# Stepwise replacements in a nanobody against a DUF1450 protein

The target was a DUF1450 domain-containing protein from Geobacteraceae.

Target sequence: MKIRFCQHNQGSGLFTQKLLAQYPDLDIKLKKCAKKCKICKQQPFAVVDKQLVMAADGDALYGQLLVLIDQKNS

Starting nanobody, numbered sequentially: QVQLVESGGGLVQAGDSLRLACAASGITLSRVINGWFRQAPGKEREYIARISSNGRSTYYADSVKGRYTISRDNAKNTAYLQMNSLKPEDTANYYCAAFDGIPAEGYDIYLSYWGQGTQVTVSS

Modelled complex:
């Protein structure tokens, strides 16, 4: 599973640290815009493989990511 | 116009049971993933349970496994969280969430919908 955060999203560094602590094999990178510069500056988002994951706030984004990781590992 | 409304929270004593409900409108729960999260004051939101769209796959966090059961009534478009053997540590605001994929050009979009939360307080 590949996760790409937008470096402009607040909390992306903390999310990376927390996710790698629990799932050390995740492929996580911070990208300048993750190819979505307009969205990147307006709201939390990440790209997970070929899925654009969008959320209203950081807690919601993190929760969505945990569900996606859980489904993959199930 | 998706709306998730939690109910069933309240004040209970340690060892008690509660059943939370999450009534959905504007979205069909049997076509999406339904999850439960909780957040205690001053703590981060915790992912505690999930049921797959077809109802055949579930997840529980270690902190609640064996005590909580997620289920769904498709006729009522309502999800449930049965909480047994409650502990003071289970005190939190509990959120229902739904997760849906939407096709878009070049990427599938993965969205989340969240309820307002229902408070569960477990006294010792």
């Amino acid at each position: 599973m590949k996760i790409r955060f937008c470096q402009h999203n607040q909390g992306s560094g903390l999310f990376t640290q927390k996710l790698l602590a629990q799932y050390p094999d995740l492929d996580i990178k911070l990208k300048k815009c993750a190819k979505k510069c307009k969205i990147c500056k307006q709201q939390p988002f990440a790209v997970v493989d070929k899925q654009l994951v969008m959320a209203a706030d950081g807690d919601a984004l993190y929760g969505q990511l945990l569900v996606l990781i859980d489904q993959k590992n199930s | 116009q998706v709306q998730l409304v939690e109910s069933g929270g309240g004040l209970v004593q340690a060892g008690d049971s509660l059943r939370l409900a999450c009534a959905a409108s504007g979205i069909t729960l049997s076509r999406v993933i339904n999850g439960w999260f909780r957040q205690a004051p001053g703590k981060e939101r915790e992912y505690i349970a999930r049921i797959s769209s077809n109802g055949r796959s579930t997840y529980y966090a270690d902190s609640v496994k064996g005590r909580y059961t997620i289920s769904r009534d498709n006729a009522k478009n309502t999800a449930y969280l049965q909480m047994n053997s409650l502990k003071p540590e289970d005190t939190a605001n509990y959120y229902c969430a739904a997760f849906d994929g939407i096709p878009a050009e070049g990427y599938d979009i993965y969205l989340s919908y969240w309820g307002q939360g229902t408070q569960v307080t477990v006294s010792s």

All structures and effects described here were computed, not measured.

## Step 1: R50Y+Y59I+Y107W

R50Y+Y59I+Y107W was expected to reduce affinity relative to the starting design. In the nanobody's CDR2, R50 had formed a salt bridge with target D70, and Y59 had packed against the same aspartate. In CDR3, Y107 had rested against target K36, K50, Q51 and L52. The variant could not be placed reliably, so its contacts were unknown.

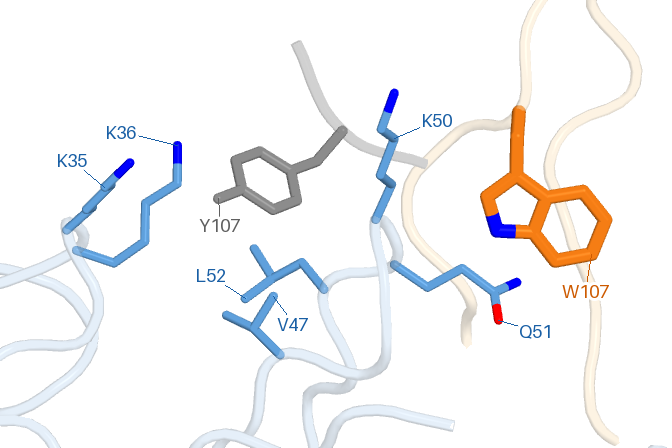
Y107W overlaid on the earlier pose near target K36, K50, Q51 and L52, with the old side chain gray, the new one orange and the target's residues blue. Each close-up shows one of several predicted models, with close polar atoms joined by dashes; the text follows the consensus of the predictions, so the two can differ.

## Step 2: I109M+L111D

The predicted effect of I109M+L111D was negative. Both CDR3 residues had only grazed the target, I109 at L52 and M54, and L111 at M54 and Q64. No dependable pose emerged, though a charged aspartate near the target's nonpolar M54 may have been unfavorable.

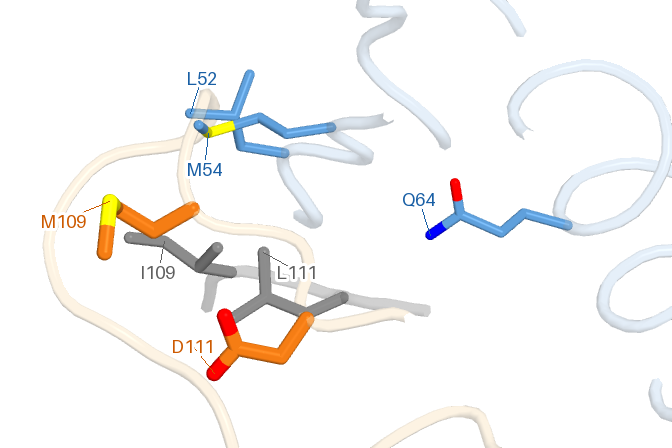
I109M+L111D overlaid on the earlier pose, beside target L52, M54 and Q64.

## Step 3: I109V+Y110W

I109V+Y110W left predicted affinity about the same, so the starting design remained the running best. V109 packed against target L52 and M54. W110 kept the tyrosine's backbone hydrogen bonds to those strand residues and its packing on target V53 and L68, while trading contact with target Q64 for Q51. The site appeared to tolerate a larger aromatic ring.

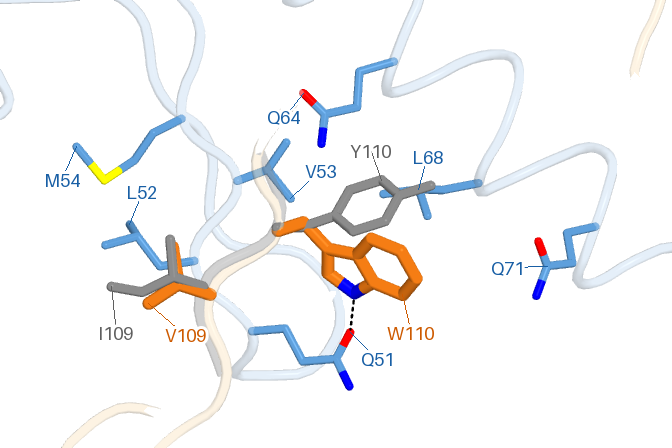
I109V+Y110W with target Q51 to M54, Q64 and L68.

## Step 4: L29F+D108E+Y110F

L29F+D108E+Y110F was predicted to boost binding greatly, and this variant became the running best. In CDR3, E108 retained the backbone pairing with target L52, extended it to target K50 and hydrogen-bonded to target Q51. F110 kept the tyrosine's contacts, suggesting that the hydroxyl was dispensable beside the target's nonpolar V53 and L68. CDR1 position 29 made no lasting contact before or after. Better strand pairing or a less polar ring may have helped, but the contributions could not be separated.

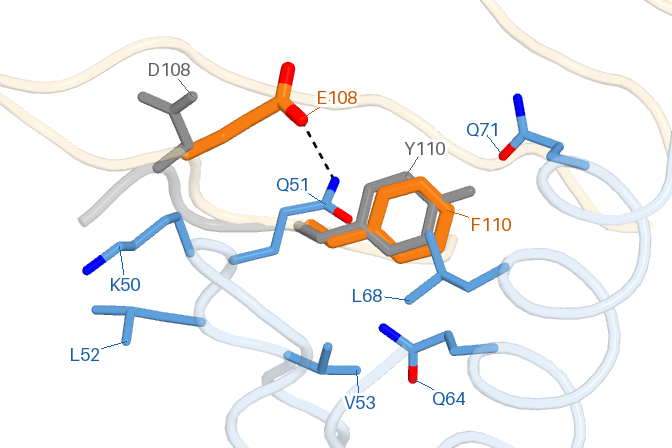
D108E+Y110F with target K50 to V53, Q64 and L68.

## Step 5: N54D+D100A

With N54D+D100A, the nanobody was predicted to bind more tightly, and both replacements were carried forward. Neither position 54 in CDR2 nor position 100 in CDR3 touched the target consistently in either design, so the contacts did not explain the gain.

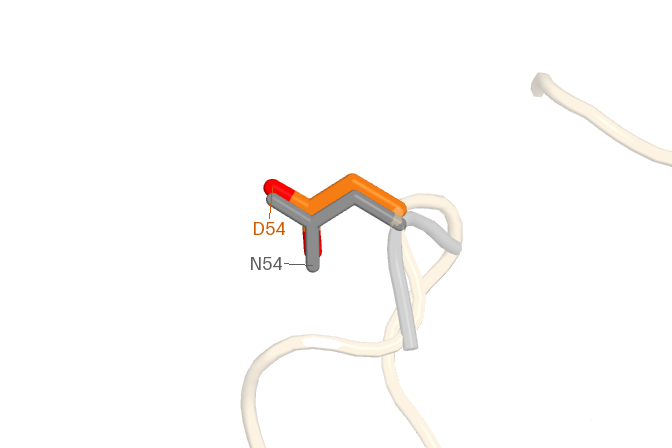
N54D, with no target residue near enough to be drawn.

## Step 6: R31S+G101T+P103I+I109V

R31S+G101T+P103I+I109V was expected to enhance affinity and was adopted into the running best. In CDR3, T101 formed a hydrogen bond to target Q51 where glycine had made no stable contact. V109 packed against target L52 and M54, as I109 had by this stage, while nanobody positions 31 and 103 stayed off the interface.

Nearby, Y107 gained a hydrogen bond to target K36, and F110 now touched target Q51, while E108 lost its bond to that glutamine. The small, polar threonine was a plausible contributor, though it was never tested alone.

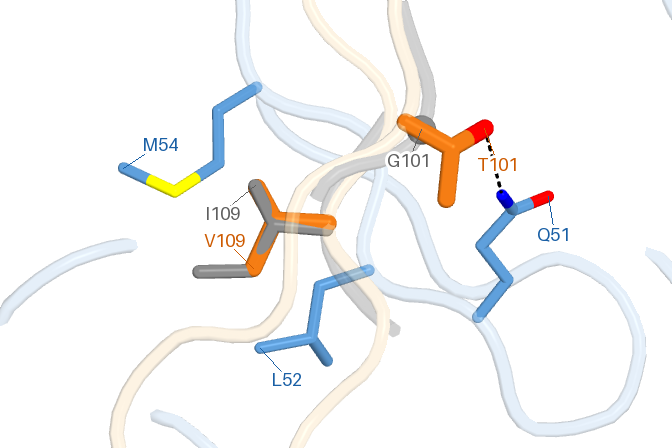
G101T+I109V with target Q51, L52 and M54.

## Step 7: T101V+F110S

T101V+F110S was predicted to diminish binding sharply. Valine, similar to threonine in shape but lacking its hydroxyl, lost the hydrogen bond to target Q51. S110 kept the backbone bonds but no longer packed against target Q64 and L68, and nanobody Y107 lost contact with target K36. Backbone pairing apparently could not make up for the missing side-chain contacts.

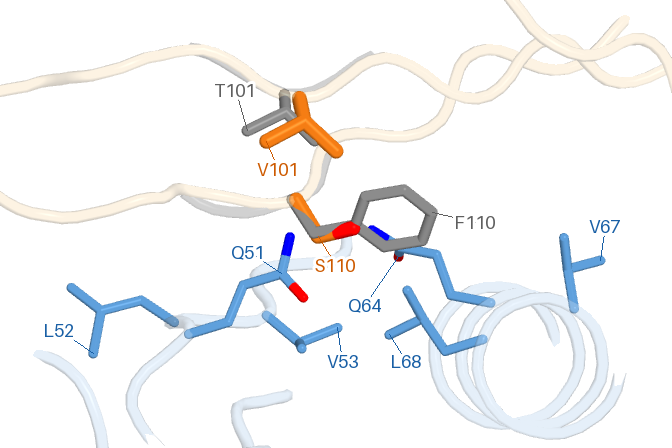
T101V+F110S with target Q51, V53, Q64 and L68.

## Step 8: R50Y+Y107F

For R50Y+Y107F, the predicted effect was strongly negative. The neutral Y50 gave up the salt bridge to target D70, and the nanobody's framework Y47 lost its hydrogen bond to that residue too. F107 still lay against target L52 but, lacking the hydroxyl, no longer engaged target K36. Either site could have accounted for the decline.

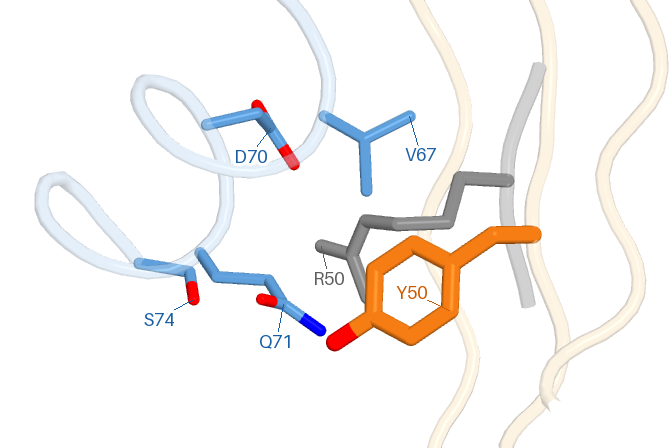
R50Y with target V67, D70, Q71 and S74.

## Step 9: N34I+A100E+E105D+E108P

The N34I+A100E+E105D+E108P variant was predicted to bind more weakly. P108 preserved a backbone bond to target L52 and packed against target Q51, while the other replaced positions stayed out of regular contact. Nanobody Y107 lost its hydrogen bond to target K36. Proline may have constrained CDR3, but the contacts offered no clear cause.

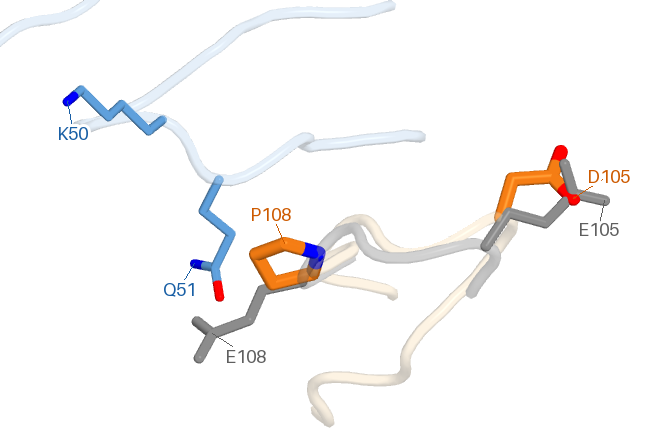
E105D+E108P with target K50 and Q51.

## Step 10: T101I+Y107V+F110V

T101I+Y107V+F110V was expected to reduce affinity substantially. I101 lost the hydrogen bond to target Q51, V107 no longer reached target K36, and V110 stopped packing against target Q64 and L68. Hydrophobic character alone seemed insufficient, since these branched side chains supplied neither a hydroxyl nor the reach of a ring.

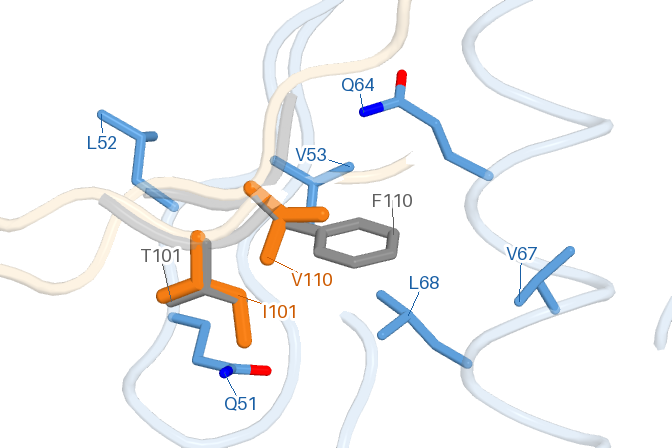
T101I+F110V with target Q51, V53, Q64 and L68.

## Step 11: R50M+Y59V+F99I+E108I

R50M+Y59V+F99I+E108I had a large negative predicted effect. In the running best, R50 and Y59 had held target D70, F99 in CDR3 had covered target Q64 and V67, and E108 had paired with target L52. The variant's placement was too uncertain to interpret, though stripping charge and aromatic surface from residues facing the target's helix was a possible cause.

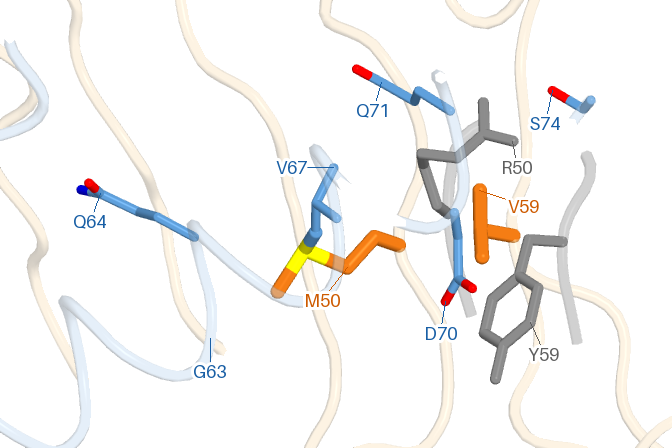
R50M+Y59V with target V67, D70, Q71 and S74.

## Step 12: R50H+Y59K

R50H+Y59K was predicted to diminish binding. The salt bridge to target D70 moved from nanobody position 50 to K59, and H50 hydrogen-bonded to the same aspartate. However, framework Y47 lost its contacts with target V67 and D70. The arrangement around this acidic residue therefore seemed to matter, beyond simply having a positive partner.

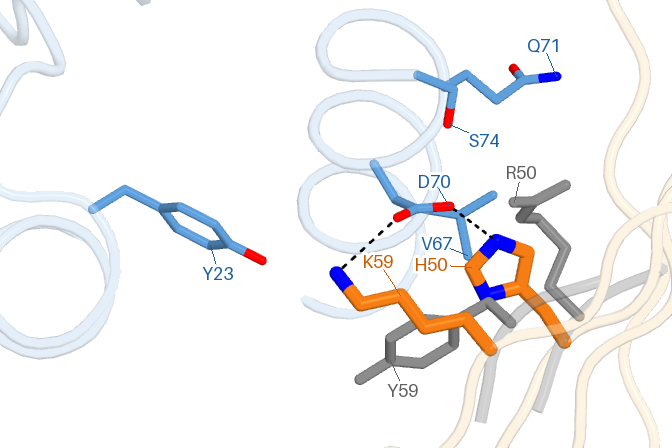
R50H+Y59K with target V67, D70, Q71 and S74.

## Step 13: F99I+Y107I

With F99I+Y107I, the nanobody was predicted to bind far more weakly. I99 still packed against target Q64 and V67, but I107 lost the tyrosine's hold on target K36 and L52, and nanobody T101 lost its bond to target Q51. This pointed toward position 107, without excluding a cost from removing the ring at 99.

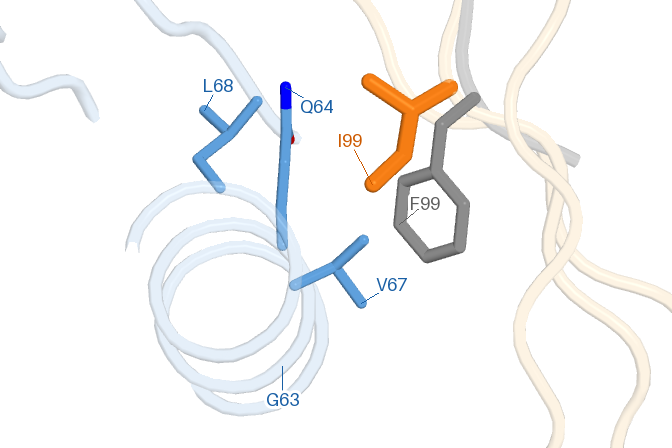
F99I with target G63, Q64, V67 and L68.

## Step 14: R50S+F110L

R50S+F110L was expected to reduce affinity markedly. The short S50 hydrogen-bonded to target Q71 but gave up the salt bridge to target D70. L110 reached the same target residues as phenylalanine, making the loss of arginine the more evident explanation, although leucine may also have fitted less well.

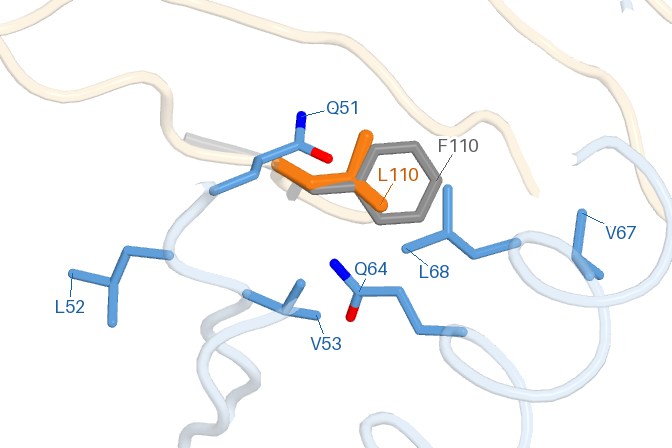
F110L with target Q51, V53, Q64 and L68.

## Step 15: S31D+Y107E+E108P+V109A

The predicted effect of S31D+Y107E+E108P+V109A was strongly negative. E107 formed a salt bridge with target K36 but lost the ring's packing. P108 lost the backbone bond to target L52 this time, A109 only brushed the strand, and D31 stayed off the interface. The new charge pair apparently could not offset a looser fit along the strand.

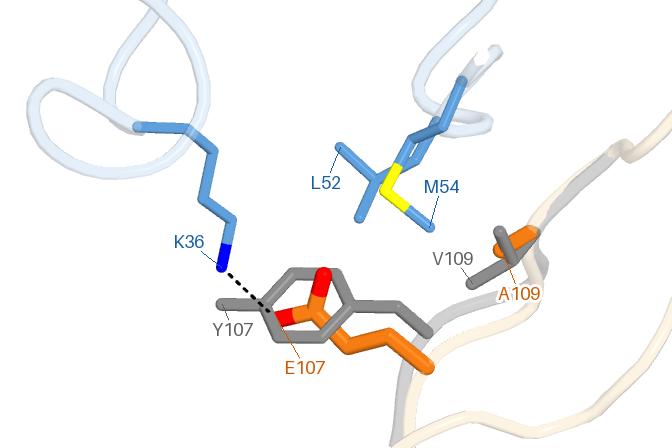
Y107E+V109A with target K36, L52 and M54.

## Step 16: Y59R+T101I

Y59R+T101I was predicted to diminish binding greatly. R59 lay against target D70 and S74 without forming a salt bridge, and nanobody R50 lost its packing on that aspartate. I101 again forfeited the hydrogen bond to target Q51. These losses may have outweighed a new salt bridge between framework R45 and target D59.

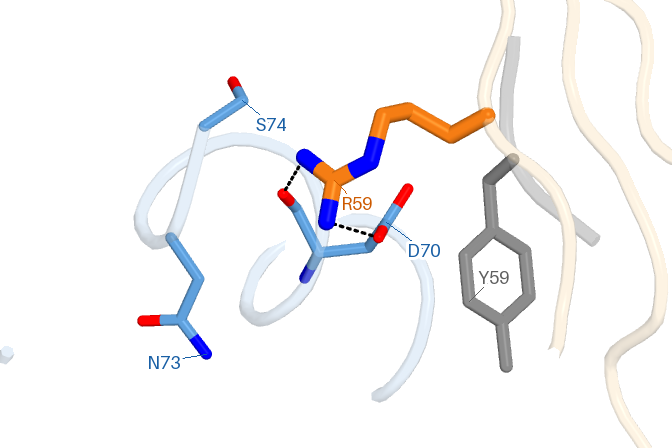
Y59R with target D70, N73 and S74.

## Step 17: S31D+A104E+E108D

S31D+A104E+E108D had an essentially neutral predicted effect and was not carried forward. D108 kept the backbone bond to target L52 and packed against target Q51, while nanobody positions 31 and 104 made no lasting contact. Y107 lost its hydrogen bond to target K36, suggesting that this bond alone was not decisive in earlier steps.

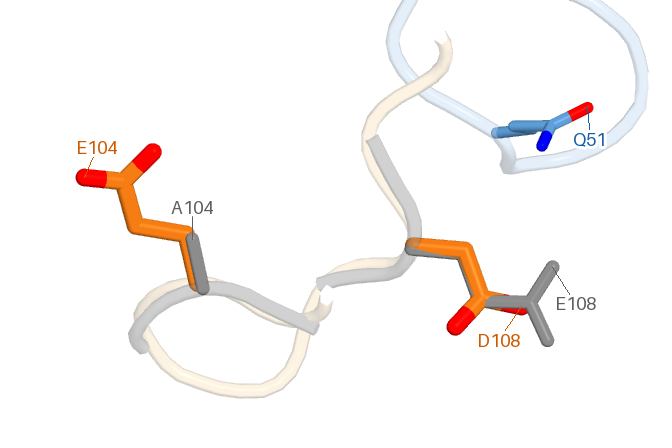
A104E+E108D with target Q51.

## The final design

The best design overall came from step 6 and was predicted to bind far more tightly than the start. It combined L29F+D108E+Y110F, N54D+D100A and R31S+G101T+P103I+I109V.

Final sequence: QVQLVESGGGLVQAGDSLRLACAASGITFSSVINGWFRQAPGKEREYIARISSDGRSTYYADSVKGRYTISRDNAKNTAYLQMNSLKPEDTANYYCAAFATIIAEGYEVFLSYWGQGTQVTVSS

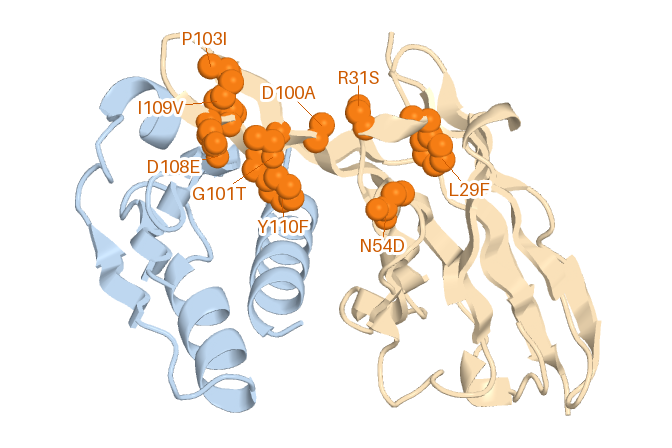
The final complex, with the target pale blue, the nanobody pale orange and the side chains that differ from the start as orange spheres.

## What the target wanted from a binder

Because replacements always came in groups, preferences at single positions remained inferences. Along the target's Q51 to M54 strand, the predictions favored backbone pairing through nanobody positions 108 and 110, with glutamate or aspartate at 108, valine or isoleucine at 109 and an aromatic ring at 110 reaching target V53 and L68. They also favored threonine at 101 to bond with target Q51, and tyrosine at 107 to pack against target K36 and L52.

On the target's helix, they favored nanobody R50, Y47 and Y59 gathered around target D70, and F99 over target Q64 and V67. The changes to avoid, by these predictions, were removing or relocating the arginine's charge, trading interface rings for smaller side chains, and placing a purely nonpolar residue at 101.